On protein sleepless from Photinus pyralis, the nanobody covers a surface of strands, loops and a short helix, where acidic side chains lie among small nonpolar patches. All structures and effects described here come from computational prediction, not measurement, and real binding may differ.

Target sequence: MYIKTLLATLFLVHAAVARLHCYECDSSKGHTNCQSGSGIDKVECEEPPQDAGQLCVAYSENVNGVTKYVRECAIEGATADYQTIPLCPSMKEEGRDLPKCETCGGNYCNDAPL

Starting nanobody: QVQLVESGGGLVQPGGSLRLSCAASGRTFRHYTINWVRQPPGKGLEWVSGISRSGLKTTYADSVEGRFTIIRDNDKKMVYLQMTSLKTEDTAVYYCAKGLTVGNLELLQYEGQGTQVTVSS

Predicted structure:
């Protein structure tokens, strides 16, 4: 299969894919409403990798005795066995202290108070 | 998609040092593992080093362990490969690749042109 045929096939497969929209904030960067989830910025996420799902995430994290709050676009992957690799458990397994961490797949779904 | 651009390559003598950079764009950069892979002249790709999403876990190919250090800065969207004690065998084009795991070339994605490292007297 030569490159022209492959490129045309890939373009057709990607047609009509809607991008996920999430709330975005980071309290460590001066965003004062990030904990409450009121009046925070809305963003459109970039297109995910072919094998990964689009997600919104909201989490609190203790870093050196200070709690920060984050909402953002995220991804979730799948293994070759089509098993999801959950984001929040993977972050906790790396040793991060996350009192709250939730992902969701709907537009602007990451709005719960932290 | 998250896009990665490599830089910092050059010509260096054996025993020398060089620091490669990988500049990222995209809102989800911190949710990927990042790996350095290289392609020596006339050879296939080989994995060099990888770093977890948080930066707390690093791994290295046996051929570079003790000489190379991978570091990431998620706030600045940067990954670095500090190379020391360079050998002629380290001559290659180096690529920065994103993935969900570390060390598995088949699961890594790279889009940059790479950065040439040449170790020669």
């Amino acid at each position: 299969m030569y490159i022209k045929t492959l490129l045309a096939t890939l373009f057709l497969v990607h047609a009509a894919v809607a991008r996920l929209h999430c709330y975005e904030c980071d309290s460590s960067k001066g965003h004062t409403n990030c904990q409450s989830g009121s009046g925070i910025d809305k963003v459109e996420c970039e297109e995910p990798p072919q094998d990964a799902g689009q997600l919104c995430v909201a989490y609190s994290e203790n870093v050196n005795g200070v709690t920060k709050y984050v909402r953002e676009c995220a991804i979730e992957g799948a293994t070759a066995d089509y098993q999801t690799i959950p984001l929040c458990p993977s972050m906790k397994e790396e040793g991060r202290d996350l009192p709250k961490c939730e992902t969701c797949g709907g537009n602007y779904c990451n709005d719960a108070p932290l | 998609q998250v896009q990665l651009v490599e830089s910092g390559g050059g010509l260096v003598q054996p025993g020398g040092s060089l620091r490669l950079s990988c500049a990222a764009s995209g809102r989800t950069f911190r949710h990927y593992t990042i790996n350095w892979v290289r392609q020596p002249p006339g050879k296939g790709l080989e994995w060099v080093s990888g770093i977890s999403r948080s930066g707390l876990k690093t791994t290295y190919a046996d051929s570079v362990e003790g000489r190379f250090t991978i570091i990431r800065d998620n706030d600045k969207k940067m990954v670095y490969l500090q190379m020391t004690s360079l050998k002629t065998e380290d001559t290659a084009v180096y690529y920065c690749a994103k993935g969900l795991t570390v060390g598995n070339l088949e699961l890594l994605q790279y889009e940059g042109q790479g950065t040439q490292v040449t170790v020669s007297s």

Numbering is sequential along each chain and follows no antibody scheme. The nanobody's first binding loop, CDR1, lies against the target's strands and Glu46, CDR2 meets the helix at Ser90 and Glu94, and CDR3 reaches Ile75. Each trial is compared with the parent sequence, the best design up to that point.

## Trial 1: Leu100Phe

Leu100Phe, in CDR3, is predicted to strengthen binding. Leucine rests on the target's Ile75 and Gly77, whereas phenylalanine lies against Pro49, Asp51 and Ala52, a loop that its broad ring may cover more readily. Elsewhere, binder Arg30 gains a salt bridge to target Asp26, while binder Ser52 loses its hydrogen bond to Glu94. The change is carried forward.

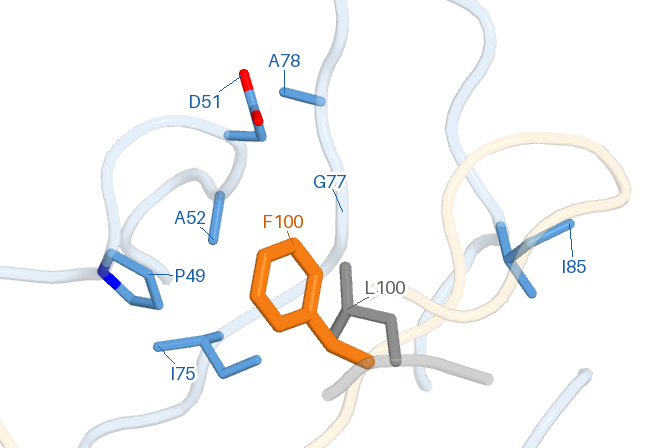
Leu100Phe near target Pro49, Asp51, Ala52 and Ile75, with the old side chain gray, the new one orange and target residues blue. These views use one predicted model apiece and draw its polar contacts as dashes; some don't hold up in repeat predictions, and the text doesn't count them.

## Trial 2: Arg27Tyr and Thr101Arg

Arg27Tyr in CDR1 with Thr101Arg in CDR3 is expected to hurt greatly. In the parent sequence, Arg27 forms a salt bridge with target Glu24, and Thr101 touches target Ile85. The variant cannot be placed reliably. Lost charge pairing or crowding by the new arginine could be responsible, and neither change is kept.

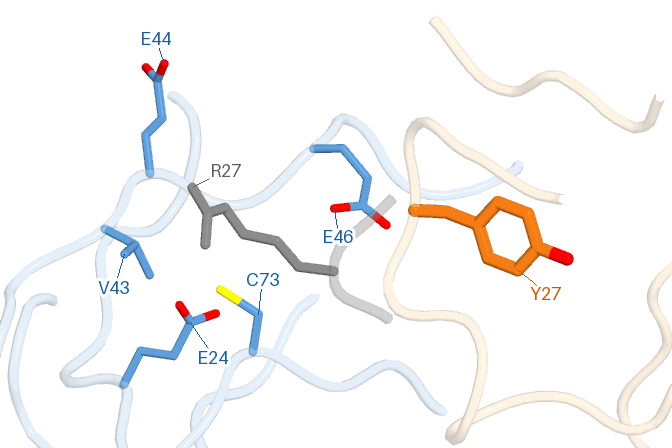
Arg27Tyr, laid onto the parent's pose, near target Glu24, Val43 and Glu46.

## Trial 3: Tyr32Leu

The CDR1 change Tyr32Leu is predicted to be highly deleterious and is dropped. Tyrosine lies against the target's Pro49 and Ile75, and with leucine no dependable arrangement of the complex emerges. Hydrophobicity alone seems insufficient here, perhaps because leucine lacks the ring's reach and flat face.

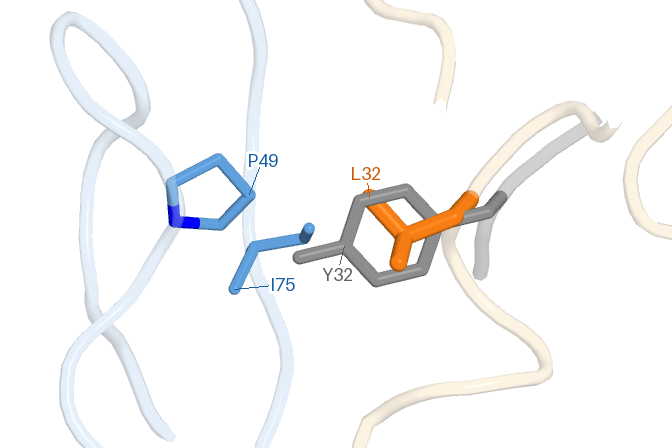
Tyr32Leu beside target Pro49 and Ile75.

## Trial 4: Ser54Tyr and Gln109Phe

Together, Ser54Tyr in CDR2 and Gln109Phe in CDR3 are expected to reduce affinity sharply. Ser54 hydrogen-bonds to target Glu94 and sits against Arg96, while Gln109 only grazes target Pro49. A ring may be too bulky for the serine's place, but the variant's position is uncertain and either change could be at fault. The parent sequence stands.

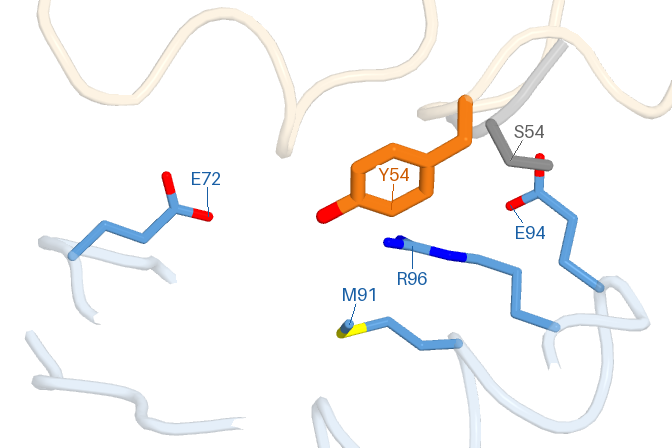
Ser54Tyr near target Met91, Glu94 and Arg96.

## Trial 5: Arg30Tyr and Tyr110Leu

Pairing Arg30Tyr in CDR1 with Tyr110Leu at the end of CDR3 is predicted to be very harmful, and both are set aside. Arg30 forms salt bridges with the target's Asp26 and Glu72, despite nearby Lys29 and Lys68, whereas Tyr110 has no persistent target contact. Losing the bridges is a plausible cause, though no trustworthy model of the variant complex is available to support it.

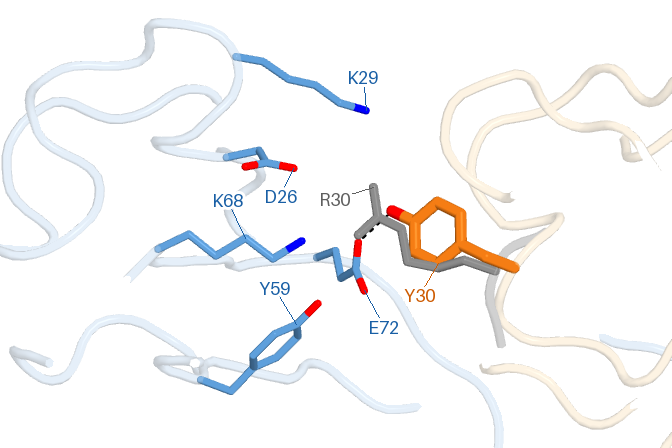
Arg30Tyr among target Asp26, Lys29, Lys68 and Glu72.

## Trial 6: Thr28Tyr

Thr28Tyr, in CDR1, is predicted to weaken binding severely. Threonine hydrogen-bonds to target Glu46 through both backbone and side chain, and nestles against Cys73, Ala74 and Ile75. Tyrosine probably overfills this niche, although the variant's binding geometry is unresolved. Threonine stays.

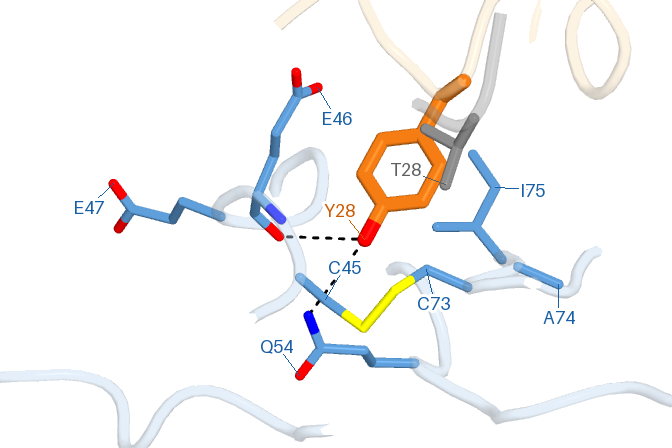
Thr28Tyr near target Glu46, Cys73, Ala74 and Ile75.

## Trial 7: Gly26Asn and Leu56Lys

Gly26Asn in CDR1 and Leu56Lys in CDR2 are jointly expected to hurt, so neither is retained. Both positions remain marginal, with 26 near target Glu46 and 56 near target Gly95. However, binder Thr28 loses its hydrogen bonds to Glu46, and binder Gln1 its backbone bond to Glu47. Replacing the flexible glycine may disturb the neighbouring backbone, though the lysine could also contribute.

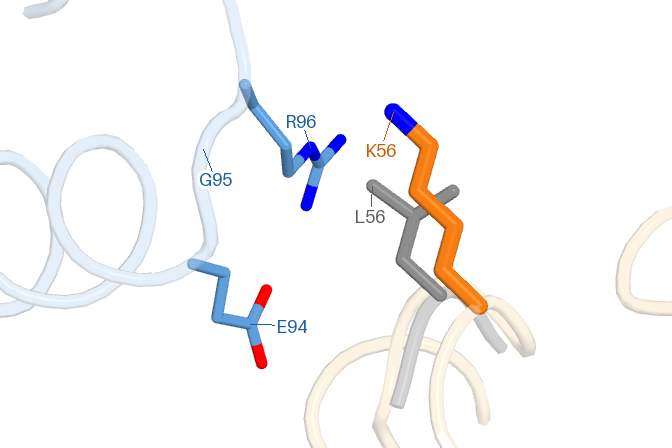
Leu56Lys beside target Glu94, Gly95 and Arg96.

## Trial 8: Val102Ser and Leu107Lys

In CDR3, Val102Ser with Leu107Lys is expected to reduce affinity. Valine leans on target Thr79 and leucine on target Asp51, but their polar replacements merely brush those residues, and the lysine forms no salt bridge. Binder Arg53 also loses its salt bridge to target Glu94. Looser packing may explain the result, and the parent sequence is unchanged.

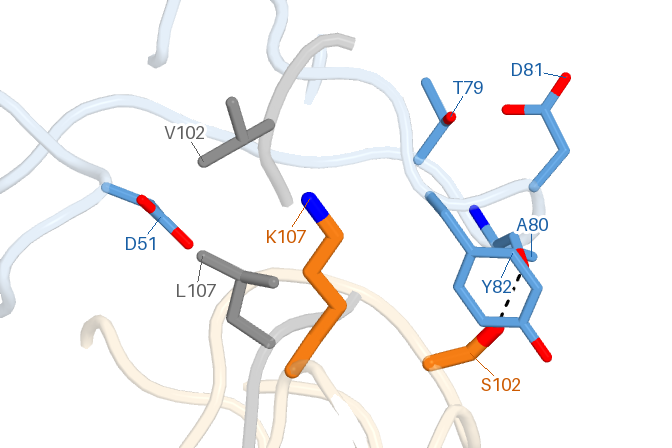
Val102Ser and Leu107Lys near target Asp51, Thr79 and Ala80, with the old binder laid onto the new pose.

## Trial 9: Gly26Asp

Gly26Asp is predicted to be strongly deleterious and is not adopted. Where glycine hardly meets target Glu46, aspartate brings a like charge close to it. The nanobody shifts, and the hydrogen bonds from its Thr28 and Gln1 to the target's Glu46 and Glu47 disappear. The variant with neutral asparagine loses the same bonds, so repulsion may add to a more general cost of replacing glycine.

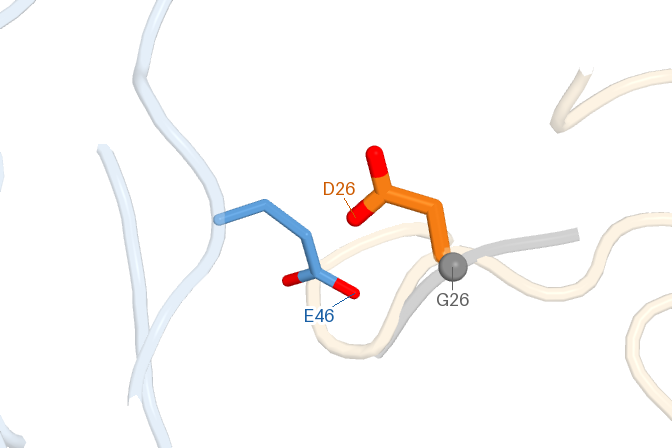
Gly26Asp beside target Glu46.

## Trial 10: Tyr110Phe

Tyr110Phe is predicted to be neutral. Neither ring keeps a stable contact with the target, which suggests that the hydroxyl matters little to the interface. Binder Arg53 gains a backbone hydrogen bond to target Glu94, while binder Thr101 loses touch with Ile85. The parent sequence keeps its tyrosine.

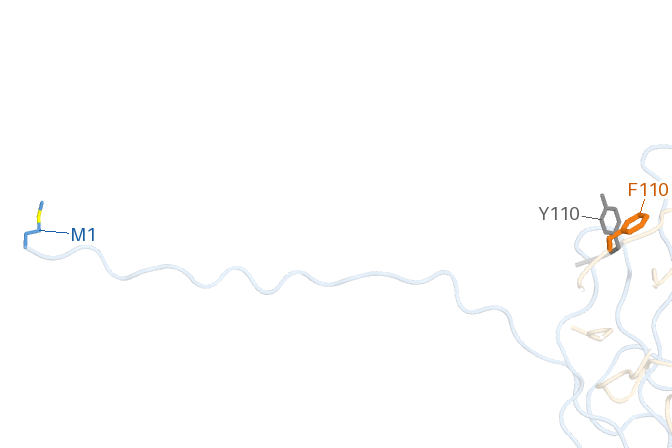
Tyr110Phe with target Met1.

## Trial 11: Gly26Arg

Gly26Arg is expected to hurt badly and is discarded. A positive charge might seem suited to target Glu46, which the glycine skims, yet the variant finds no convincing placement. With neutral, acidic and basic replacements all appearing in poorer designs, this position probably needs glycine's small size or backbone freedom.

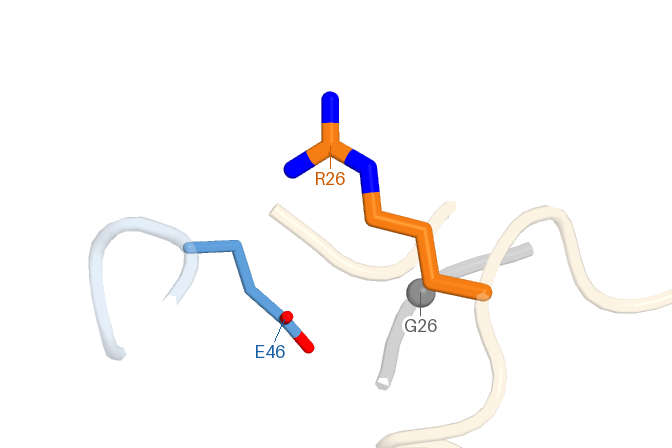
Gly26Arg, laid onto the parent's pose, beside target Glu46.

## Trial 12: Thr28Ile

Thr28Ile is predicted to weaken binding, so threonine remains. Isoleucine preserves the backbone hydrogen bond to target Glu46 and the contact with Cys73, but loses the side-chain bond and the packing against Glu46, Ala74 and Ile75. Its threonine-like branching may explain why it costs less than tyrosine, while the site appears to prefer a compact residue with a hydroxyl.

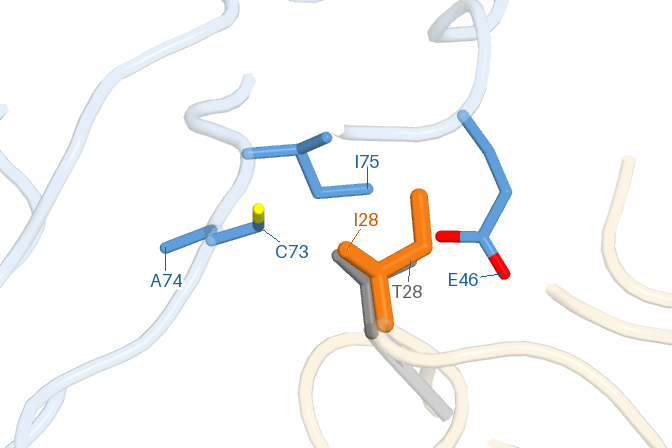
Thr28Ile near target Glu46, Cys73, Ala74 and Ile75.

## Trial 13: Arg53Met and Ser54Ala

The adjacent CDR2 changes Arg53Met and Ser54Ala are predicted to be beneficial. Methionine gives up arginine's hydrogen bonds to target Ser90 and its salt bridge to Glu94, lying instead against Ser90 and Met91. Alanine still touches target Arg96 and bonds to Glu94 through its backbone, while binder Ser52 and Gly55 gain hydrogen bonds to that glutamate. Nonpolar packing and this rearranged network may together outweigh the lost charge pair. Both changes enter the parent sequence.

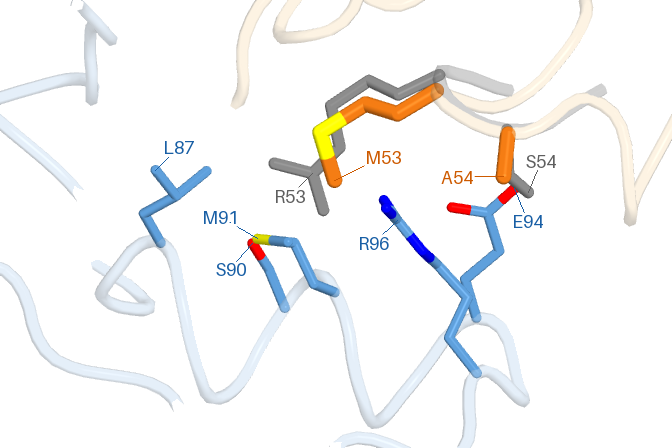
Arg53Met and Ser54Ala near target Ser90, Met91, Glu94 and Arg96.

## Trial 14: Val102Tyr and Gln109Leu

Val102Tyr with Gln109Leu, both in CDR3, is expected to enhance affinity greatly. Whereas valine touches target Thr79, tyrosine spreads over Pro86, Pro89, Ser90 and Glu93, in and beside the helix. Leucine turns glutamine's glancing approach to target Pro49 into close contact with Pro49 and Asp51. Proline rings offer good surfaces for aromatic and aliphatic side chains, so either change or both may account for the gain. Both are carried forward.

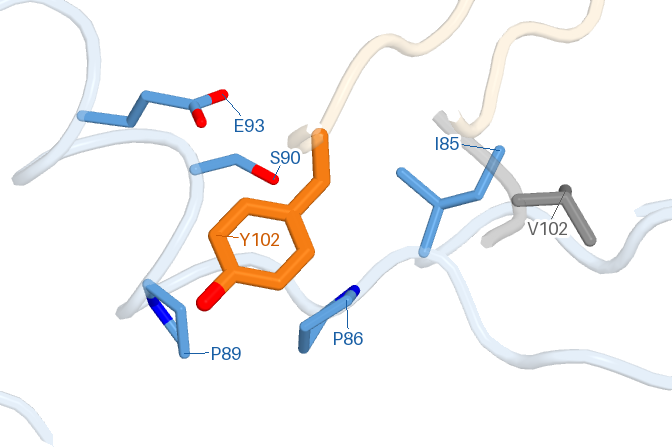
Val102Tyr near target Pro86, Pro89, Ser90 and Glu93, with the old binder laid onto the new pose.

## Trial 15: Tyr102Met and Glu106Asp

Combining Tyr102Met and Glu106Asp in CDR3 is predicted to be harmful. Methionine holds none of tyrosine's contacts around the helix, and the shorter aspartate loses glutamate's faint touch on target Thr79 and Ile85. Binder Thr101 also loses its backbone hydrogen bond to target Ser90. Removal of the ring is the likelier cause, though it is not tested alone. Neither change is kept.

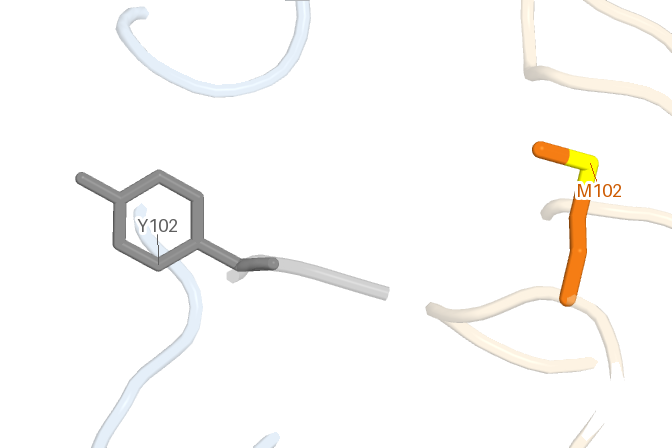
Tyr102Met, with the old binder laid onto the new pose and no target residue close enough to draw.

## Trial 16: Ala54Lys

Ala54Lys, in CDR2, is expected to reduce affinity drastically, and alanine stays. Alanine bonds through its backbone to target Glu94 and rests against Arg96, while the lysine variant yields no reliable complex. Repulsion from Arg96 is possible, but lack of room would also fit the earlier tyrosine variant and the tolerance of serine and alanine.

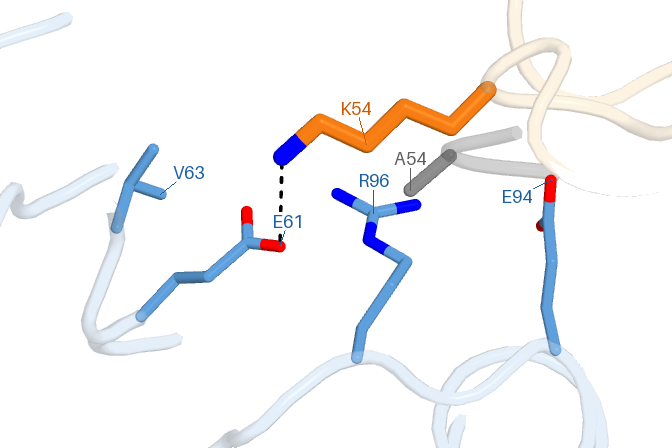
Ala54Lys near target Glu61, Val63, Glu94 and Arg96.

## The resulting design and what the target favors

The best design is that of trial 14, which carries Arg53Met, Ser54Ala, Leu100Phe, Val102Tyr and Gln109Leu. It is predicted to bind far better than the start, and its interface is modelled with confidence.

Final nanobody: QVQLVESGGGLVQPGGSLRLSCAASGRTFRHYTINWVRQPPGKGLEWVSGISMAGLKTTYADSVEGRFTIIRDNDKKMVYLQMTSLKTEDTAVYYCAKGFTYGNLELLLYEGQGTQVTVSS

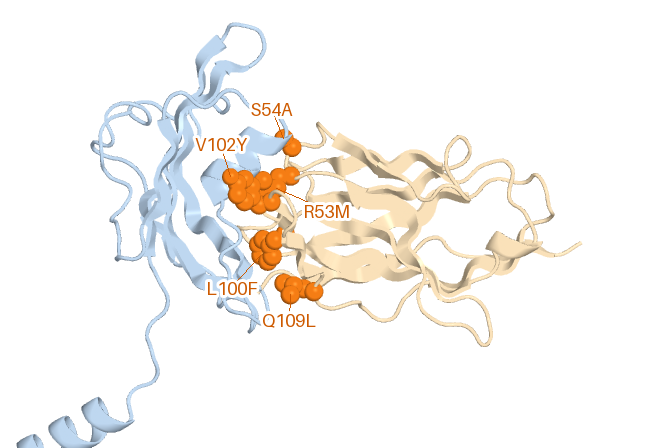
The whole final complex, with the target pale blue, the binder pale orange and side chains that differ from the start as orange spheres.

Against the target's strands and acidic loop, the predictions favor an intact CDR1. It offers glycine at 26, arginines at 27 and 30 to pair with the target's Glu24, Asp26 and Glu72, a compact hydroxyl-bearing residue at 28 for Glu46, and an aromatic ring at 32 against Ile75.

Along the helix, they favor methionine at binder position 53, a small residue at 54 that lets CDR2 hydrogen-bond to target Glu94, and tyrosine at 102 over the prolines. Binder Phe100, which finally lies against Ala52, Ile75 to Gly77 and Ile85, and binder Leu109, against Pro49 and Asp51, extend the packing. Support for the choices at 53, 54, 102 and 109 comes largely from paired changes.

The predictions argue against replacing the binder's Gly26, adding bulk at 28 or 54, removing the CDR1 arginines or the ring at 32, and trading nonpolar CDR3 contacts for serine and lysine. Although this surface is rich in acidic residues, every variant that adds a lysine or arginine is predicted to bind less well.